Student: The target is a DUF393 domain-containing protein: MSTTDTTASTVLYDGSCPLCTLEINQYKKITPDGKINWVDVSAAEFVPPMGQSKEALMQRFHVIKPNGDLVSGAAAFVHVWEQLPGWSRLASVAKFPGALDVMDFGYDKFLKIRPKIQNLFKKTPCA

The starting antibody Fv, numbered sequentially along each chain, is: VH: EVQLVQSGAEVKKPGESLKISCKGSGYTRDIIAIGWVRQMPGKGLEWMGIITVDDSDTRYSPSFQGQVTISADKSITTAYLQWSSLKASDTAMYYCARISHLGIEMYWGQGTLVTVSS VL: DIVMTQTPLSSPVTLGQPASISCRSSQSLVYFDGRILLSWLQQRPGQPPRLLIYDASNRASGVPDRFSGSGAGTDFTLKISRVEAEDVGVYYCMQLLQNPLTFGGGTKVEIK

Predicted complex (target, then binder):
């Protein structure tokens, strides 16, 4: 992983999670080169940014914004969608009052049931 | 308009407890880390510790571990610095700082002067 | 802990002349992505610190171009090309590579 562009967003994803990796690979296909830095936090060489642990970053989807601020959950997904061709309309809907709260509620419920879904398929853990 | 507003100056006696605050302005969905910095009179800056407000994950500088308590209240975007028993050597200016996770932006509070004298 | 050593302790400078401040870290400040997690702060008299330079060489928003940072690995320099009256204060280097974060001892810049 390499980047010298401090003005690009950095997506922190769990490369050991097949569901997360599938989603990230779709985003990579449609993202203009150099617009987003994709960082696999499960990689051995990964060093967490200040104030974070590798474990915390693997529990939720995180994005480092160009100004260095960290966001997670719905806000992180929306930040990515704003930068993807054809996904910006979804990101615009998320700007309605209360939309991010609803999205976070759904995301939090998904995270609680994700281990059960993985157990049903006896396949891969996903954080 | 990120602003950090610290609680007012304090004059205390040795042995008293104290809790000072650092309140961030504006609601944000960002994960926020607040650090505390001590500056003794006429001296340089000393890092005390940092807290991630969202989950209260706290990292202390070794010389301050066990000497102070750093805490946070996510609902009001506020970090706290607390002493259970003040010493005269705690007399200093205390700053809070919100530092973006890669240090690209920093926001500093106005400082809280704590004077501990018998 | 990463020890940050600044020199000089004091830098009296004639108005309009350059100033140069050195900072040395006890270990490399290069992050895994190639960034150098070294910042320079300015503290004017009676004020809180403010960020001047991040990543060793990038000026923070609103910082005049007379301030420049350079360096790699463990040796870093802050330069002020033409010192102005408003530049009086104490300058600190700061490493953000690992906890605990640490500051240099500070360099006082003053007009002689």
């Amino acid at each position: 992983m390499s980047t010298t562009d401090t003005t690009a967003s950095t997506v922190l994803y769990d490369g050991s999670c097949p569901l997360c990796t599938l989603e990230i690979n779709q985003y990579k296909k449609i993202t203009p080169d150099g617009k987003i830095n994709w960082v696999d936090v499960s990689a051995a060489e990964f060093v967490p940014p200040m104030g974070q642990s590798k474990e915390a970053l693997m529990q939720r989807f995180h994005v480092i914004k160009p100004n260095g601020d960290l966001v997670s959950g719905a806000a992180a997904f929306v930040h990515v969608w704003e930068q993807l061709p054809g996904w910006s309309r979804l990101a615009s809907v998320a700007k309605f009052p209360g939309a991010l709260d609803v999205m976070d509620f759904g995301y939090d419920k998904f995270l609680k049931i994700r281990p059960k879904i993985q157990n049903l398929f006896k396949k891969t853990p996903c954080a | 308009e990120v602003q950090l507003v610290q609680s007012g100056a304090e004059v205390k006696k040795p042995g008293e407890s104290l809790k000072i605050s650092c309140k961030g302005s504006g609601y944000t969905r960002d994960i926020i880390a607040i650090g505390w910095v001590r500056q003794m009179p006429g001296k340089g800056l000393e890092w005390m510790g940092i807290i991630t407000v969202d989950d209260s994950d706290t990292r202390y500088s070794p010389s301050f571990q066990g000497q102070v308590t750093i805490s946070a209240d996510k609902s009001i975007t506020t970090a706290y610095l607390q002493w259970s028993s003040l010493k005269a050597s705690d007399t200093a200016m205390y700053y809070c700082a919100r530092i973006s996770h890669l240090g690209i932006e920093m926001y500093w509070g106005q400082g809280t002067l704590v004077t501990v004298s018998s | 802990d990463i020890v940050m050593t600044q020199t000089p302790l004091s830098s009296p400078v004639t108005l309009g002349q350059p100033a140069s401040i050195s900072c040395r870290s006890s270990q490399s400040l290069v992050y895994f992505d190639g960034r150098i997690l070294l910042s320079w702060l300015q503290q004017r008299p009676g004020q809180p610190p403010r960020l001047l330079i991040y990543d060793a060489s990038n000026r923070a928003s609103g910082v005049p171009d007379r301030f420049s940072g350079s360096g790699a690995g463990t040796d870093f320099t802050l330069k002020i090309s033409r010192v102005e009256a408003e530049d009086v204060g104490v300058y600190y280097c700061m490493q953000l590579l690992q906890n605990p974060l640490t500051f240099g001892g500070g360099t006082k810049v003053e007009i002689k």

All structures and binding effects here are computed predictions, not measurements.

The first trial changes heavy R to M at position 29 and S to Q at 100. R29 touches target A75 and L100 and salt-bridges D101 and D104; S100 hydrogen-bonds to target N67's backbone and touches G68. What does this do to the complex's strength?

Tutor: It greatly weakens it, by prediction. No reliable pose emerges, so lost salt bridges and crowding near target G68 are only possible explanations.

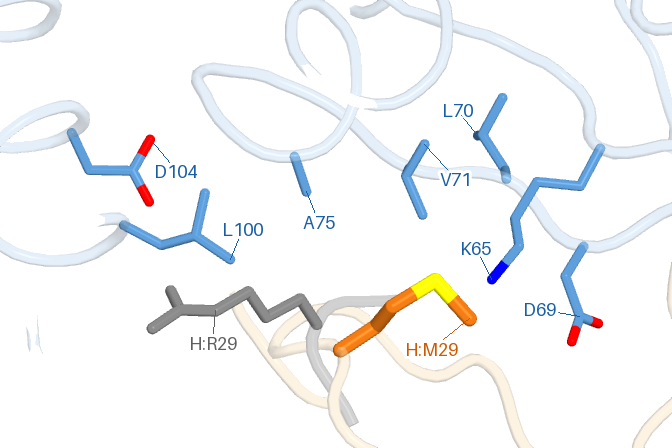
Heavy R to M at position 29 is overlaid on the earlier pose near target A75, L100 and D104, with the old side chain gray, the new orange and the target blue. In every panel, a dashed line is a polar contact in that particular model; the description keeps to bonds found in a majority of the models.

Student: Heavy R59 grazes target Q52 and S53; light Y31 rests on target V47 and hydrogen-bonds to its backbone. How does heavy R to Y at position 59, with light Y to V at 31, stack up against the incumbent, the best design so far?

Tutor: Behind it on predicted binding. The pose is uncertain, but valine cannot supply a side-chain hydrogen bond, which may matter.

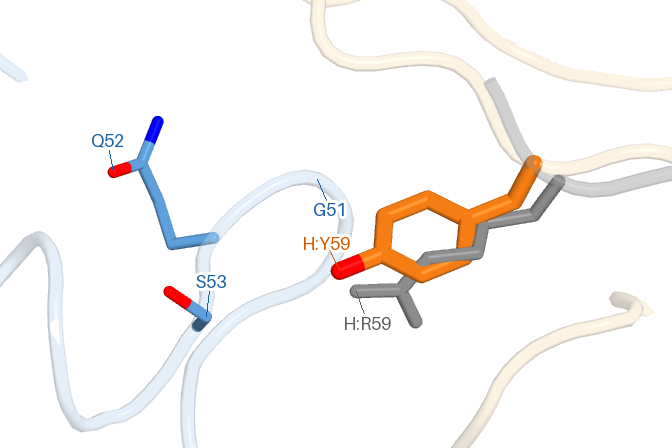
Heavy R to Y at position 59 is shown near target G51, Q52 and S53.

Student: Light Y54 skims target T6, and light L101 meets target M50. True or false: Y to F at position 54 with L to V at 101 would boost affinity.

Tutor: False; predicted affinity stays about level. F54 has no lasting contact, while V101 still reaches target M50, so a smaller hydrophobic residue apparently suffices.

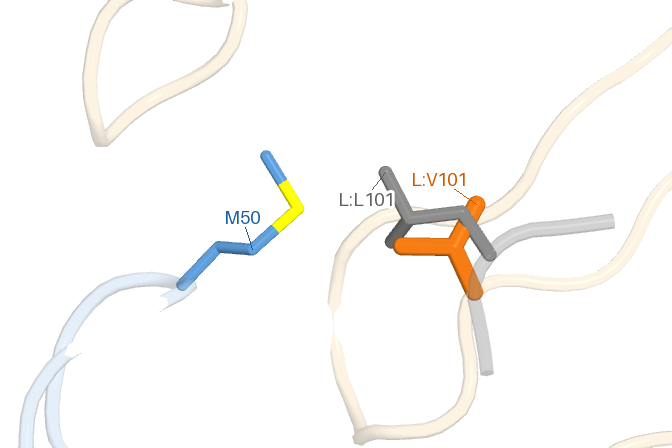
Light L to V at position 101 is shown beside target M50.

Student: Heavy I31 lies against target L70, their backbones hydrogen-bonded, and heavy S100 meets target N67 and G68. How would binding shift with I to V at position 31 and S to R at 100?

Tutor: It would likely weaken sharply. There is no dependable pose, though arginine may be too long to fit against the target's backbone.

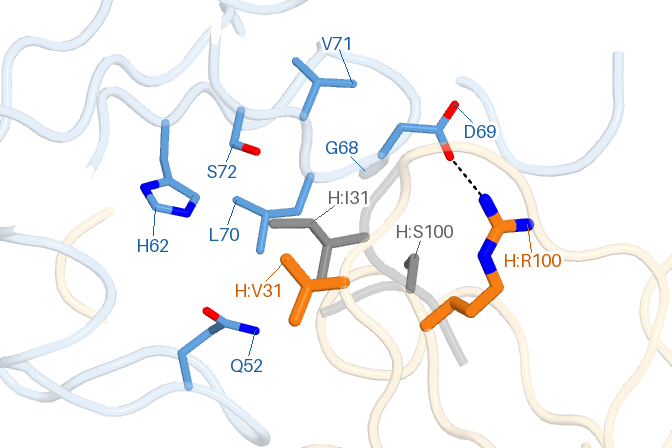
Heavy I to V at position 31 and S to R at 100 appear with target G68, D69 and L70.

Student: After heavy R to F at position 29, replacing the partner of target D101 and D104, and light L to I at 101, beside target M50, does binding go down?

Tutor: Yes, predicted binding falls. The pose is unresolved, but phenylalanine offers those aspartates neither charge nor a hydrogen bond, a plausible cost.

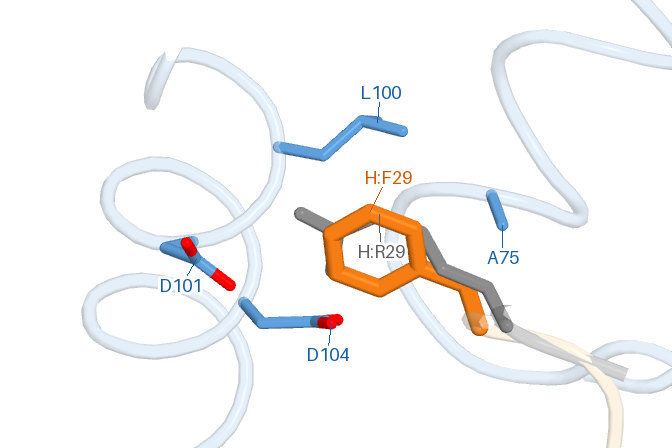
Heavy R to F at position 29 is shown near target L100, D101 and D104.

Student: Suppose heavy R to Y at position 29, facing those same aspartates, accompanies heavy I to R at 104, which touches target N67. How would the binder fare?

Tutor: Likely on par with the incumbent. Y29 touches target L100 and hydrogen-bonds to D101. R104 contacts target T6 and N67 and hydrogen-bonds to the T6 and P66 backbones. These bonds may offset the lost salt bridges.

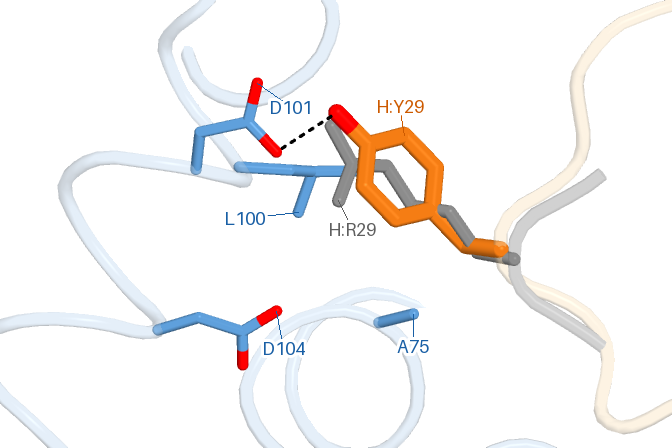
Heavy R to Y at position 29 appears with target L100, D101 and D104.

Student: Heavy R59 brushes target Q52 and S53, and heavy E105 leans on target N67. What do R to Y at position 59 and E to L at 105 do to the complex's strength?

Tutor: Nothing notable is predicted. Y59 meets target G51 and L105 keeps the N67 contact, suggesting neither charge is essential. The starting design remains the incumbent.

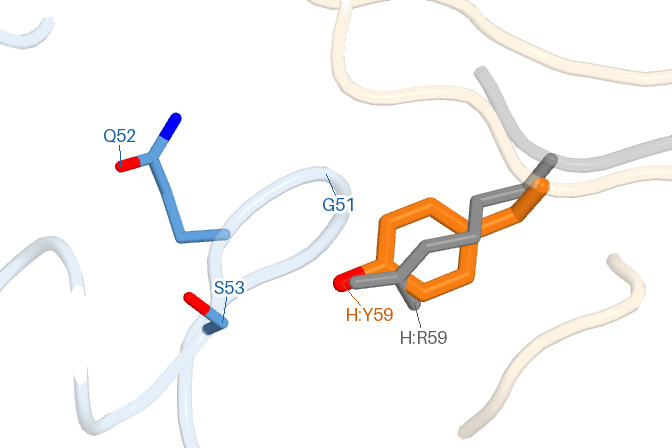
Heavy R to Y at position 59 appears with target G51, Q52 and S53.

Student: Heavy S100 and I104 both contact target N67, and S100 also touches G68. How does S to N at position 100 with I to M at 104 compare?

Tutor: It comes out ahead on predicted binding and becomes the incumbent. N100 keeps serine's contacts and adds target D69; M104 touches target T6 and N67. Heavy L102 gains target G68, while heavy E105 leaves N67. A closer fit along this turn may explain the gain, though neither substitution is isolated.

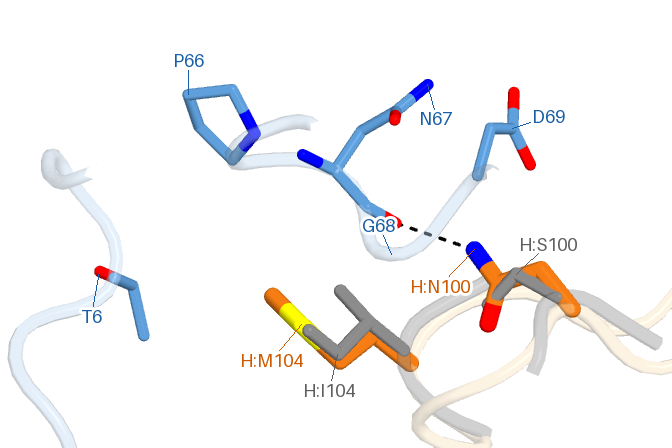
Heavy S to N at position 100 and I to M at 104 appear with target T6, N67, G68 and D69.

Student: Heavy H101 touches target P49, I64 and L70 and pairs backbones with G68; heavy E105 sits near the like-charged target D69. True or false: H to F at position 101 with E to R at 105 would boost affinity.

Tutor: True, predicted affinity rises greatly, and both are kept. F101 retains those contacts and adds target Q52 and L57, while R105 only grazes N67 and D69. Heavy L102 and light L96 gain backbone bonds to target G68 and M50 respectively, though heavy T52 loses its bond to target G51 and heavy R98 its salt bridge to D69. Fuller hydrophobic packing and relief of repulsion could both contribute.

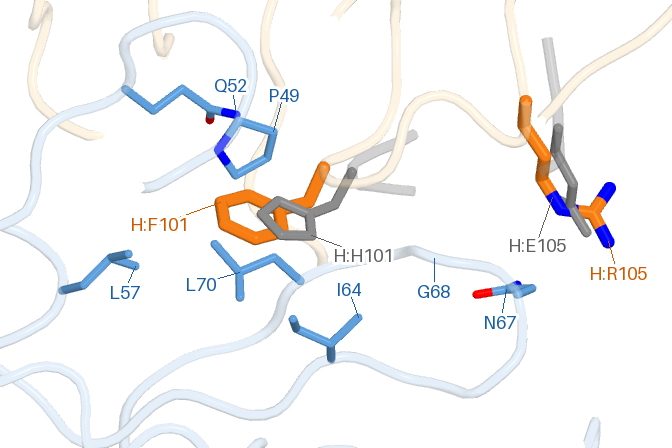
Heavy H to F at position 101 and E to R at 105 appear with target P49, L57, I64, N67 and L70.

Student: Heavy D30 salt-bridges target K65 but lies against acidic D69; heavy R59 skims target G51 and S53. How would binding shift with D to T at position 30 and R to N at 59?

Tutor: It would likely weaken. T30 touches target D69 and V71, and N59 holds nothing steadily. Losing the K65 bridge, along with light L97's backbone bond to target M50, may outweigh the return of heavy R98's salt bridge.

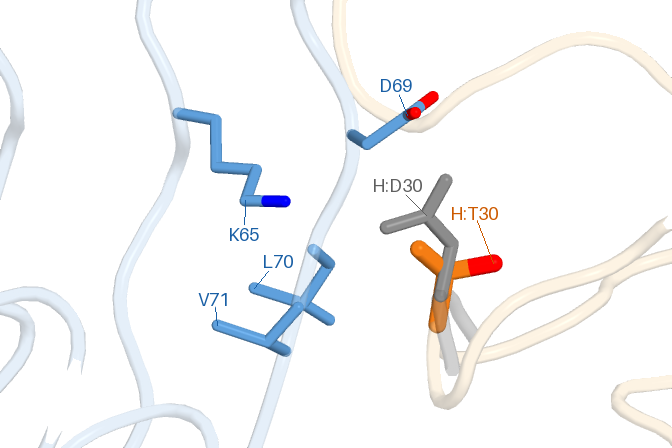
Heavy D to T at position 30 is shown near target K65, D69 and V71.

Student: Heavy F101 nestles among target P49, Q52, L57, I64 and L70, and light L101 meets target M50. After heavy F to Y at position 101 and light L to I at 101, does binding drop?

Tutor: No, it is predicted to stay about level, and the incumbent stands. Tyrosine keeps all but target L57, and isoleucine still meets M50. Both sites seem to accept close relatives.

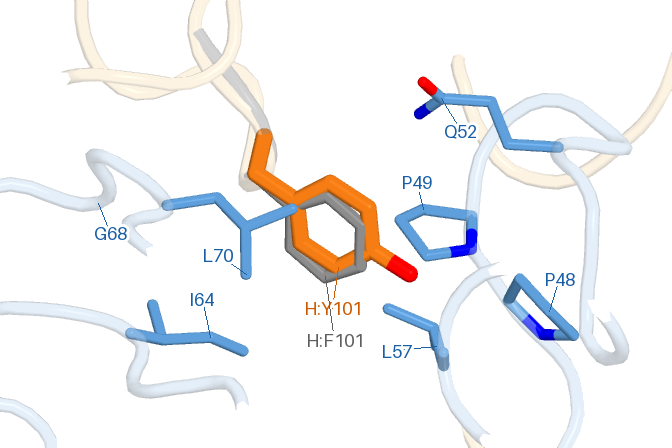
Heavy F to Y at position 101 appears among target P49, L57, I64 and L70.

Student: Heavy R29 now rests on target L100, and light F32 on target V39 and F46. Were the binder to carry R to N at position 29 and F to L at 32, how would it fare?

Tutor: Likely worse than the incumbent. N29 scarcely reaches the target, and L32 keeps only F46. The smaller side chains probably give up useful packing.

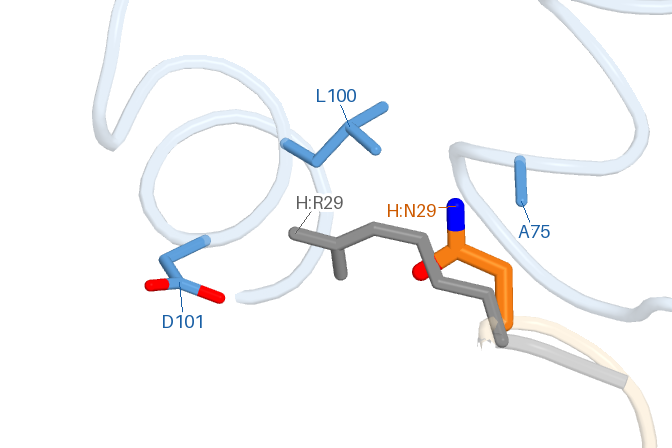
Heavy R to N at position 29 is shown near target A75, L100 and D101.

Student: Heavy A33 has no stable contact; light Y31 hydrogen-bonds to target V47's backbone and touches P49. What do A to Y at position 33 and Y to N at 31 do to the complex?

Tutor: They strengthen it in the prediction, giving a new incumbent. Y33 lies against target M50 and Q52, while N31 merely brushes V47 and P49. Heavy I50 replaces heavy I99 against target M50, and heavy T52 hydrogen-bonds to target Q52, which heavy F101 leaves. Filling the space beside alanine plausibly outweighs the lost light-chain bond.

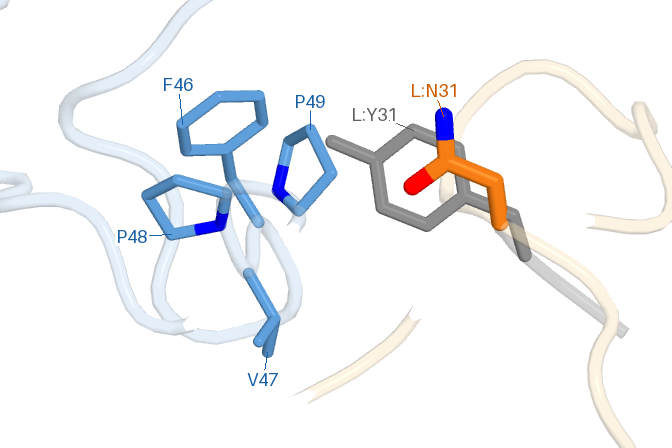
Light Y to N at position 31 is shown near target V47, P48 and P49.

Student: Heavy I31 holds target L70, and light R35 hardly reaches target D5 and P66. How does I to L at position 31 with R to G at 35 stack up?

Tutor: Roughly level on predicted binding, so neither is kept. L31 preserves the L70 contacts and adds target V71; G35 has no steady partner. The backbone bond presumably works with either isomer.

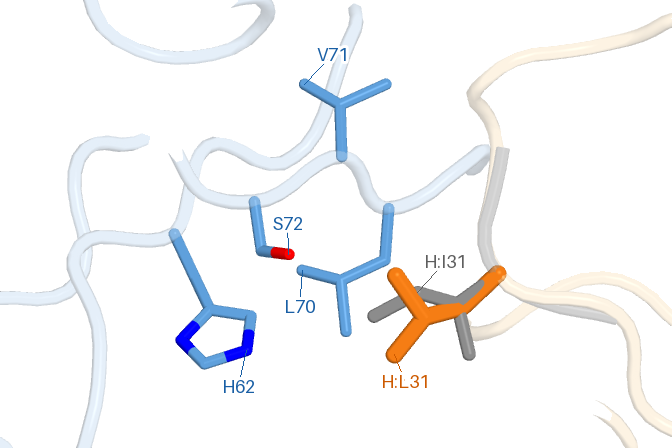
Heavy I to L at position 31 appears with target L70 and V71.

Student: Heavy N100 hydrogen-bonds to target D69 and N67's backbone, and heavy R105 touches N67. True or false: N to L at position 100 with R to H at 105 would boost affinity.

Tutor: False; predicted affinity falls steeply. L100 sits against target G68 and D69 without either hydrogen bond, and heavy L102 loses its backbone bond to G68. H105 bonds to target N67's backbone, but that seems poor compensation for a disrupted polar network.

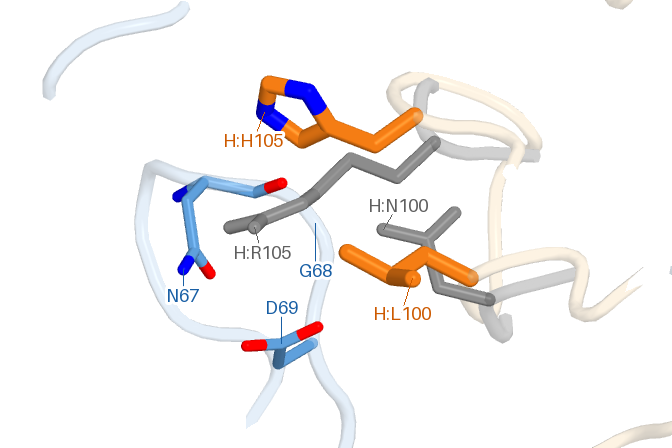
Heavy N to L at position 100 and R to H at 105 appear with target N67, G68 and D69.

Student: How would binding shift with heavy N to S at position 100, replacing that same bonding asparagine, and heavy M to K at 104, which touches target N67?

Tutor: It would likely weaken. S100 makes only glancing contacts, although K104 bonds to target P66's backbone and heavy R105 salt-bridges target D69. Serine may be too short to reproduce asparagine's pair of bonds.

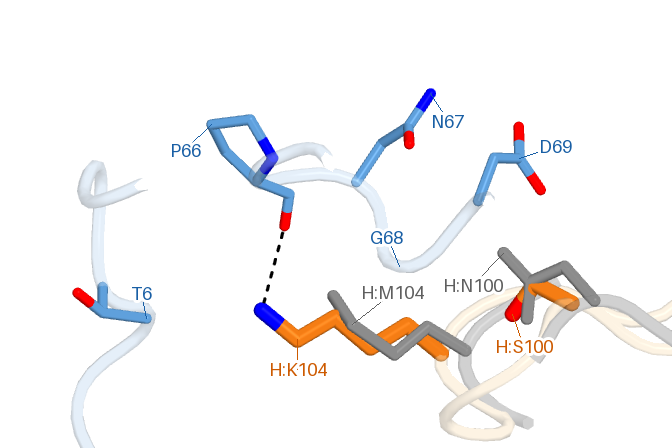
Heavy N to S at position 100 and M to K at 104 appear with target P66, N67 and D69.

Student: Which design ranks best overall?

Tutor: The incumbent, predicted to bind far better than the start: VH: EVQLVQSGAEVKKPGESLKISCKGSGYTRDIIYIGWVRQMPGKGLEWMGIITVDDSDTRYSPSFQGQVTISADKSITTAYLQWSSLKASDTAMYYCARINFLGMRMYWGQGTLVTVSS VL: DIVMTQTPLSSPVTLGQPASISCRSSQSLVNFDGRILLSWLQQRPGQPPRLLIYDASNRASGVPDRFSGSGAGTDFTLKISRVEAEDVGVYYCMQLLQNPLTFGGGTKVEIK

It carries heavy Y33, N100, F101, M104 and R105, plus light N31.

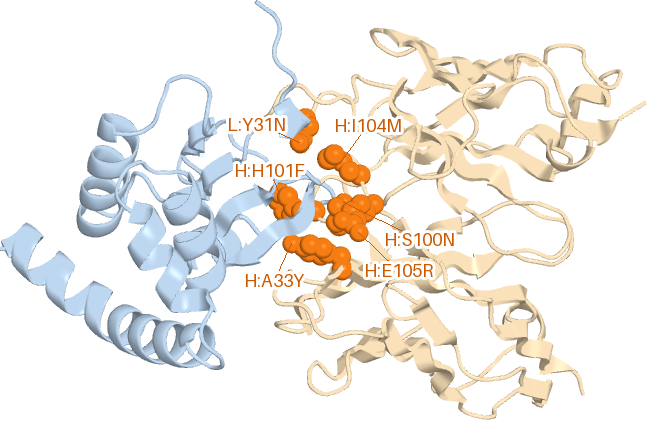
The whole final complex shows the target in pale blue and the binder in pale orange, with side chains that differ from the start as orange spheres.

Student: What does this target want from a binder?

Tutor: The predictions favor hydrogen bonds along target N67 to L70, from asparagine at heavy 100 and the backbones of heavy 31, 101 and 102. They favor an aromatic ring at heavy 101 against target P49, I64 and L70, and a cover for target M50 made of heavy Y33 and I50 and aliphatic residues at light 96 and 101.

At the edges, they favor heavy D30 facing target K65, arginine or perhaps tyrosine at heavy 29 facing target D101, and light F32 against target V39 and F46. Heavy 59 and 104 seem more permissive.

Avoid long or hydrophobic residues at heavy 100, a negative charge at heavy 105 near target D69, and small replacements at heavy 29 or light 32. Since the substitutions come in pairs, each single-position preference remains an inference.